The target was a transposase TnpC homeodomain domain-containing protein from a Verrucomicrobiota bacterium.

Target sequence: MPNKIEQLAAQREALLAQLQSIERLRRGSLSRQTYAKKAAGQERHQGPCFVLQGFHQGKKFSQRVPADQSQQVQQQVNNFKRFEDLADQCVTVTDQITQLAEGQTGSKKNSSRRRSKPGALREPRSS

Starting minibinder sequence: QSMSEEELREFLKSEMYEVAKRMAEKFGEEEADKFAGRLTALIELGEFEVAKELIEIMARFLQ

Modelled complex:
């Protein structure tokens, strides 16, 4: 039966497989916009129009996206967030594995490691 | 050839920084810094295969 470290390692392998499945990334946020246009006292709606927006090095960018590309661009935007989430989970799971492995090797305060230091051995010899 | 743990750690950090530089150009410095932070944490933990896989995955997106 898998112990906790083995379960976490399997979880990490699944995270890596999901990362490998991502095809493309796009930075930003895609918004769907509809414009109201008034003509001769009547209101008409035009759209939808898709705009990719975000920040790059502190500067705002804005880019129109053709409607026939909007689904692909949205998927690429979602993939960037998914990549970051999966990568964060990889780090978290890895840290958990390390903490458990260190705990399984015993308590440091009951270890005789301080008495085994080379410097400690030198002190007793000089009596 | 077999590398020491410290040599492998330095090699992977070098690879990570090259990818992070290209990320900064394509996606922005904030995203590159986050990536570098994640990879540094993994490399310092000695999880070299995981770090290598993440570096290679991101490098693919930058081609």
């Amino acid at each position: 039966m898998p112990n906790k470290i083995e379960q976490l390692a399997a979880q990490r392998e699944a995270l890596l497989a999901q990362l490998q499945s991502i095809e493309r990334l796009r930075r930003g946020s895609l918004s769907r916009q509809t414009y109201a246009k008034k003509a001769a006292g009547q209101e008409r709606h035009q759209g939808p129009c898709f705009v990719l927006q975000g920040f790059h090095q502190g500067k705002k960018f804005s880019q129109r996206v053709p409607a026939d590309q909007s689904q692909q661009v949205q998927q690429q935007v979602n993939n960037f967030k998914r990549f970051e989430d999966l990568a964060d989970q990889c780090v978290t799971v890895t840290d958990q594995i390390t903490q458990l492995a260190e705990g399984q090797t015993g308590s440091k305060k009951n270890s005789s490691r301080r008495r085994s230091k080379p410097g400690a051995l030198r002190e007793p010899r000089s009596s | 050839q077999s590398m020491s743990e410290e040599e492998l750690r330095e090699f992977l950090k070098s690879e990570m920084y090259e990818v992070a530089k290209r990320m900064a150009e394509k996606f922005g410095e904030e995203e590159a810094d986050k990536f570098a932070g994640r990879l540094t944490a993994l490399i310092e933990l000695g999880e070299f295969e995981v770090a290598k896989e993440l570096i290679e995955i991101m490098a693919r997106f930058l081609q």

All structures and effects on binding described here were computational predictions, not laboratory measurements.

## Round 1: R38Y and R60H

R38Y and R60H were introduced together, and their predicted consequence for complex formation was a large loss. Binder R38, in helix 2, had lain against target E84, A87 and V91 and formed a salt bridge with D88. Binder R60, in helix 3, had hydrogen-bonded to the target backbone at Q20 and I22. The variant could not be placed reliably, and neither substitution could be blamed individually. The starting design remained the template.

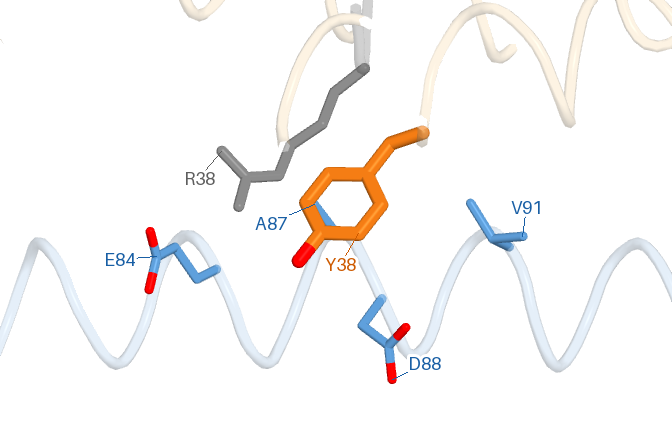
R38Y, with the old side chain in gray, the new one in orange, and target E84, A87, D88 and V91 in blue. These views use one predicted model apiece and draw its polar contacts as dashes; the text follows the consensus of the predictions, so the two can differ.

## Round 2: L54Y

L54Y was predicted to strongly disfavor complex formation. Binder L54, in helix 3, had rested on target L16, whereas the variant had no dependable binding mode. The larger, more polar tyrosine may have fitted poorly at this hydrophobic contact.

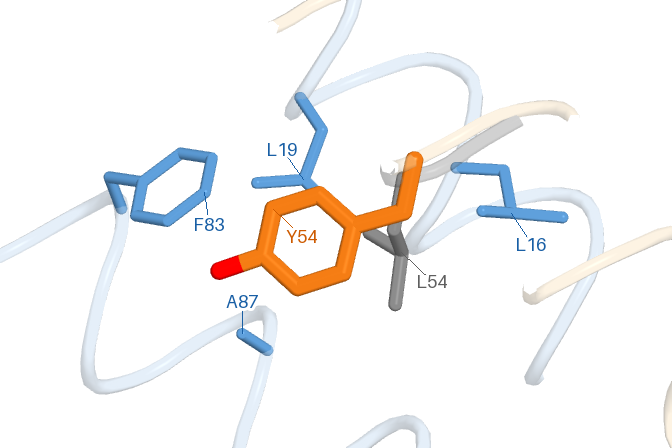
L54Y, overlaid on the template's pose, near target L16, L19, F83 and A87.

## Round 3: R60L

R60L was evaluated, and the computed verdict was a large loss. No reliable complex emerged. A leucine side chain cannot donate the hydrogen bonds that arginine had made to the backbone of target Q20 and I22. Their loss plausibly mattered here and perhaps also in round 1.

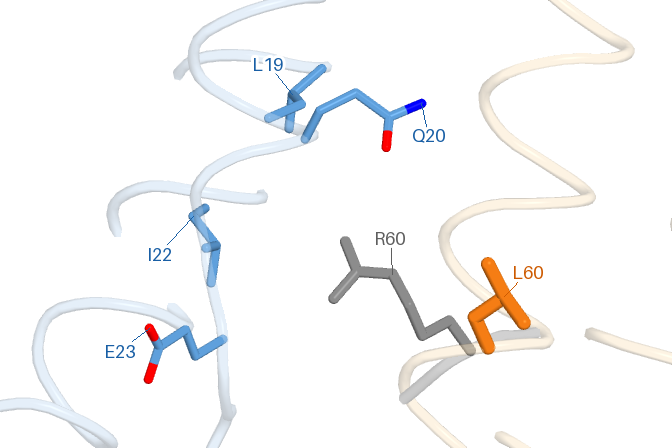
R60L, overlaid on the template's pose, near target L19, Q20, I22 and E23.

## Round 4: E31F and E47L

The binder was changed by E31F and E47L, and severe impairment of predicted binding followed. Binder E31, in helix 2, had formed a salt bridge with target R27 and touched F80. Binder E47, in a loop, had paired with target R12 and touched T94. The variant's placement was uncertain. Removing the acidic partners of both arginines was a plausible cause, although their contributions were not separated.

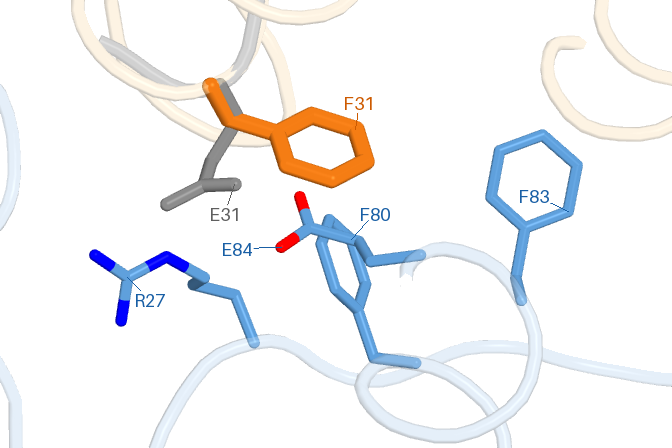
E31F, overlaid on the template's pose, near target R27, F80, F83 and E84.

## Round 5: I57F

For I57F, the modelled consequence for complex formation was a loss. Binder I57, in helix 3, had contacted target L19 and Q20; phenylalanine reached L19, I22, L25 and F83, and the binder shifted. Binder V50 gained contact with target L16, but binder F27 lost target L25, binder F61 lost target F83, and binder R60 lost its hydrogen bond to target Q20. The ring appeared to compete for surface already occupied by other binder residues.

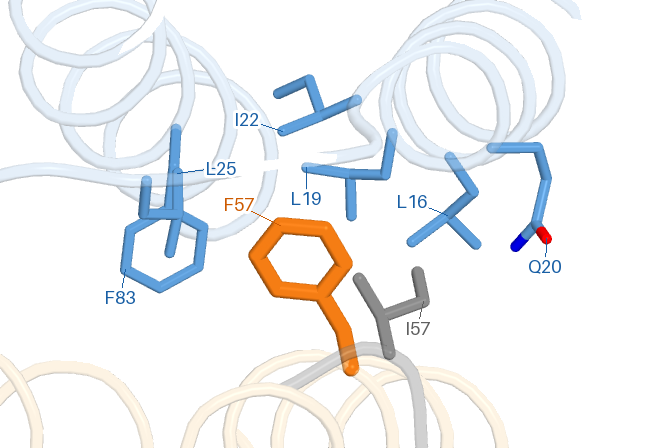
I57F near target L16, L19, Q20, I22, L25 and F83.

## Round 6: E25Q and F61W

E25Q with F61W strongly disfavored complex formation in the prediction. Binder E25, in helix 1, had only grazed target H56, whereas binder F61, in helix 3, had nestled among target I22, E23, L25 and F83. Enlarging that ring seemed the likelier cause, but this was not isolated, and the variant gave no trustworthy structure of the complex.

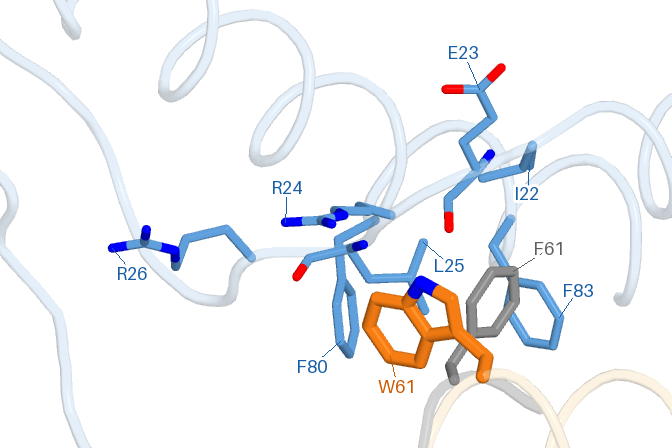
F61W, overlaid on the template's pose, near target I22, E23, L25 and F83.

## Round 7: F27T and E47P

F27T and E47P were assessed together; the predicted verdict was a large loss. Binder F27, in helix 1, had covered target L25 and F80, which the small threonine was unlikely to span. Proline removed the charge that paired with target R12 and may have distorted the binder's loop. Either could explain why no convincing complex was found.

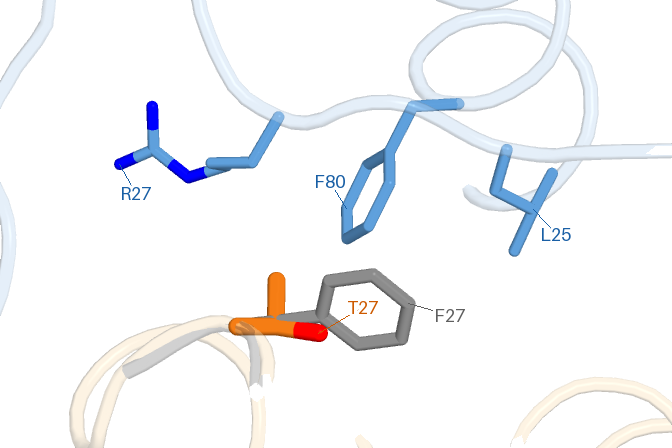
F27T, overlaid on the template's pose, near target L25, R27 and F80.

## Round 8: F27N

The binder received F27N alone, and what followed was a sharp impairment of computed binding. Its position on the target became uncertain. A short, polar amide is a poor replacement for a ring against target L25 and F80, suggesting that this patch needed a large hydrophobic partner.

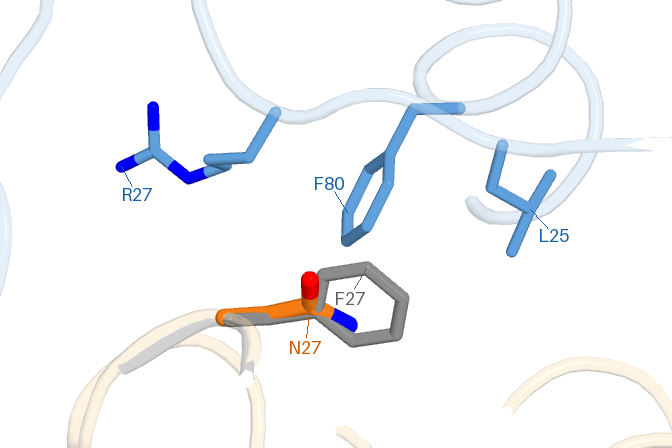
F27N, overlaid on the template's pose, near target L25, R27 and F80.

## Round 9: F61Y

The expected consequence of F61Y for complex formation was a large loss. Adding just a hydroxyl to the ring that had met target I22, E23, L25 and F83 left no well-defined binding mode. This largely nonpolar site may have had little room for extra bulk or polarity, consistent with round 6. The template was still the starting design.

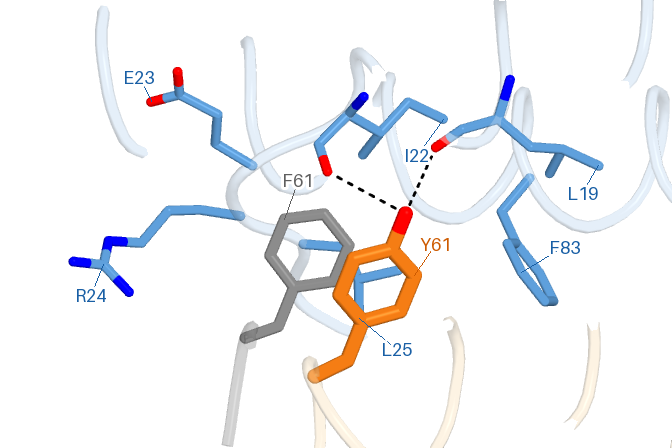
F61Y near target L19, I22, E23, R24, L25 and F83.

## Round 10: R38W

R38W was predicted to favor complex formation and entered the template. Tryptophan kept arginine's contacts with target E84, A87 and V91, and replaced the salt bridge to target D88 with packing and a hydrogen bond. A close approach of like charges between binder E31 and target E84 also disappeared.

The indole probably suited this mixed surface by covering its nonpolar residues while still donating a hydrogen bond. An aromatic residue was therefore acceptable here, although tyrosine had been tested only alongside R60H.

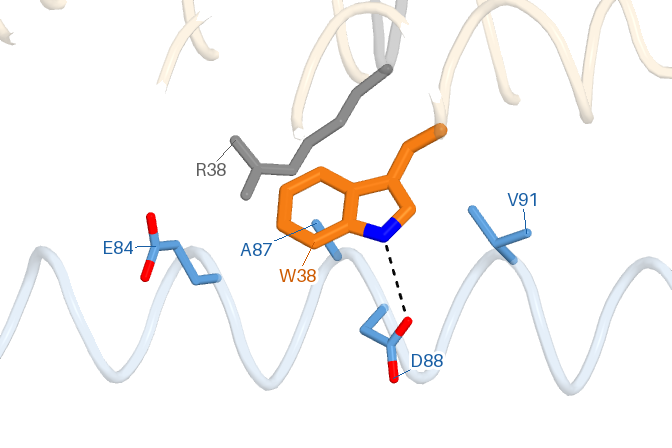
R38W near target E84, A87, D88 and V91.

## Round 11: S2N

S2N was evaluated on the new template, and the computed verdict was neutral. Neither side chain made a persistent target contact from the binder's N-terminal loop. The substitution was not retained.

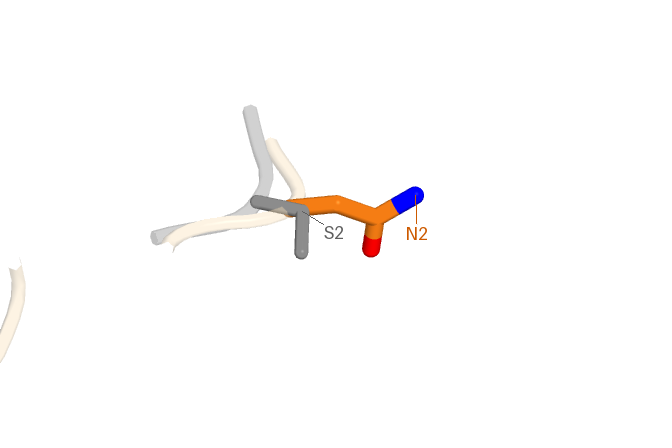
S2N, with no target residue close enough to be drawn.

## Round 12: E10N

The binder was changed by E10N, with no net effect on predicted binding. This helix 1 position had no stable target contact before or after, so its charge appeared dispensable. The template kept E10.

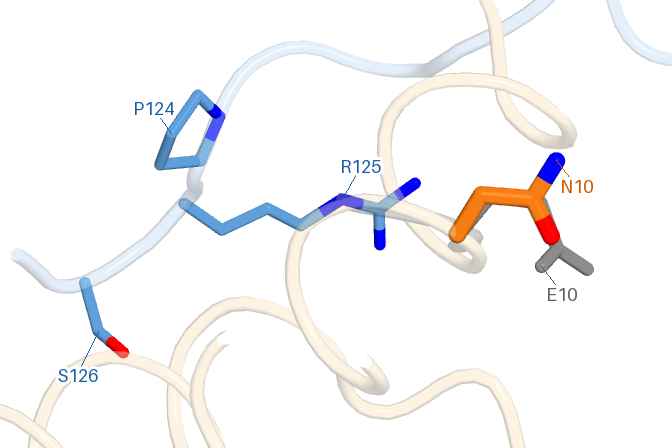
E10N with target P124, R125 and S126.

## Round 13: E10W

For E10W, the prediction showed essentially no difference in complex formation. Even this large ring found no lasting partner on the target, suggesting that the position lay outside the interface. The template was unchanged.

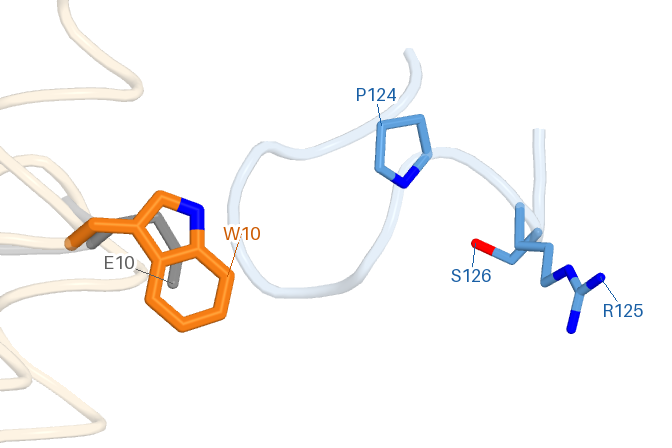
E10W with target P124, R125 and S126.

## Round 14: L42Y

L42Y was computed to disfavor complex formation by a wide margin. Binder L42, in helix 2, had fitted against target V91 and T94, and the variant could not be positioned with confidence. The space beside these branched side chains probably suited leucine better than a long, rigid phenol. Leucine was kept.

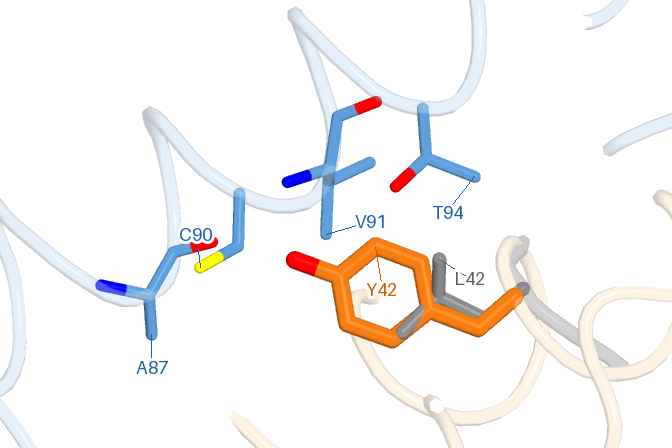
L42Y, overlaid on the template's pose, near target A87, C90, V91 and T94.

## Round 15: L45M and E53R

L45M and E53R were assessed together, and the predicted verdict was a gain. In binder helix 2, methionine kept leucine's contacts with target T94 and D95 but lost T98. In helix 3, binder E53 had touched target L16 and hydrogen-bonded to Q20; arginine kept the L16 contact and traded that bond for a salt bridge with target E13. The new charge pair was a plausible explanation, but neither substitution was tested alone. Both entered the template.

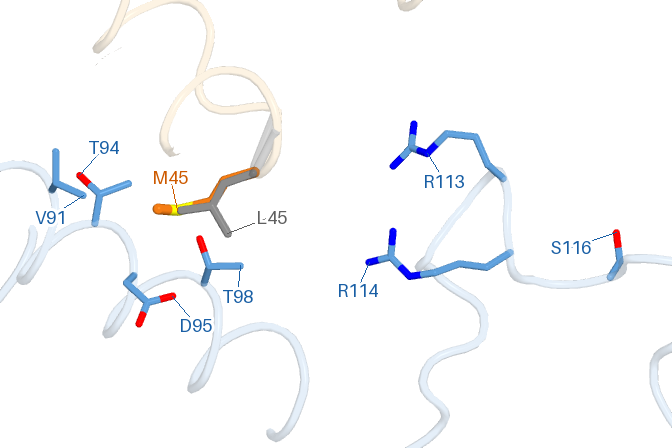
L45M near target V91, T94, D95 and T98.

## Round 16: F27W and M45Y

The binder received F27W and M45Y, and no net change in modelled binding followed. Binder W27 kept the contact with target F80 but exchanged L25 for packing and a backbone hydrogen bond with target R27. Binder Y45 retained target T94 and D95, reached T98 and hydrogen-bonded to D95.

Elsewhere, binder L54 gained contact with target F83 and A87, binder F35 lost target F83, and binder E31 again approached the like-charged target E84. These changes may have offset one another. Neither substitution was carried forward.

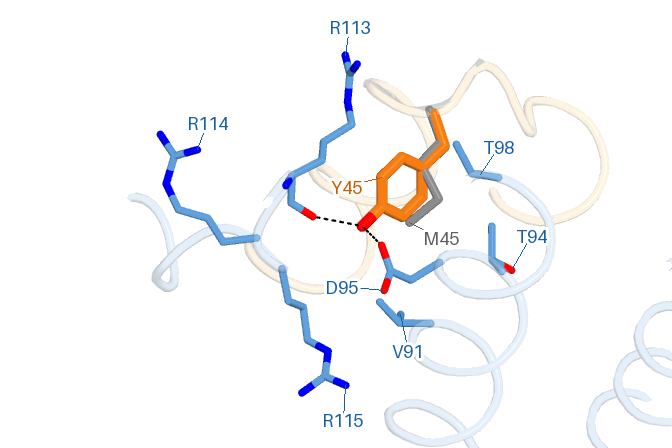
M45Y, with the old binder overlaid on the new pose, near target V91, T94, D95 and T98.

## Round 17: E25A

The predicted consequence of E25A for complex formation was negligible. Binder E25 had brushed target H56 and Q57, and alanine still skimmed H56, suggesting that this peripheral side chain contributed little. The template kept E25.

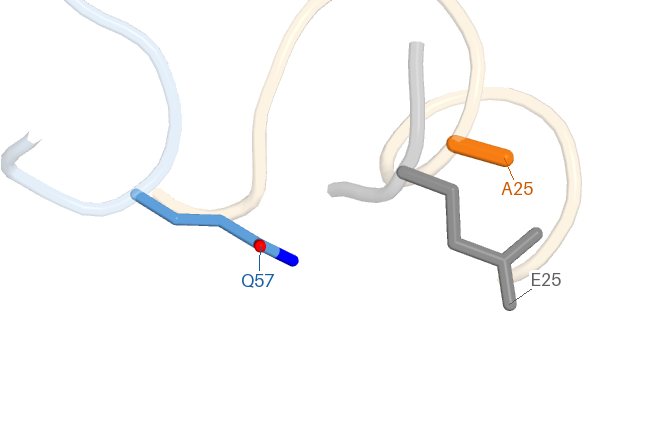
E25A near target Q57.

## Final design

The best design carried R38W, L45M and E53R. Its predicted binding was far better than that of the starting design, and its interface was modelled with confidence.

Final sequence: QSMSEEELREFLKSEMYEVAKRMAEKFGEEEADKFAGWLTALIEMGEFEVAKRLIEIMARFLQ

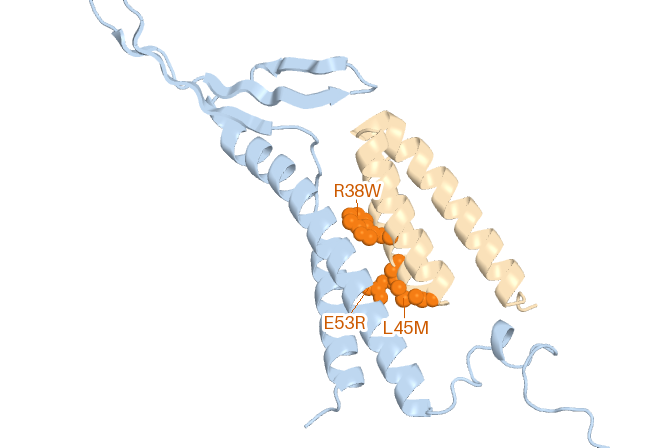
The whole final complex, with the target in pale blue, the binder in pale orange, and side chains differing from the start as orange spheres.

The predictions favored a closely fitted hydrophobic interface. On the binder, this meant a large aromatic residue at 27 against target F80, phenylalanine at 61 among target I22, L25 and F83, and aliphatic residues at 42, 54 and 57. Tryptophan was preferred to arginine at binder position 38, where it covered target A87 and V91 and hydrogen-bonded to D88.

Around these contacts, the favored binder offered polar partners: R60 for the target backbone at Q20, and E31 and E47 for target R27 and R12, although these acids were replaced only in double substitutions. Binder R53, facing target E13, was favored in combination with binder M45, against target T94 and D95. Binder positions 2, 10 and 25 were indifferent to the single substitutions tried.

The predictions argued against small polar residues at binder position 27, removing the arginine at 60, and stripping the acids at 31 and 47. They also disfavored added bulk where the binder already appeared to fit: tyrosine at 42, 54 or 61, phenylalanine at 57, and probably tryptophan at 61.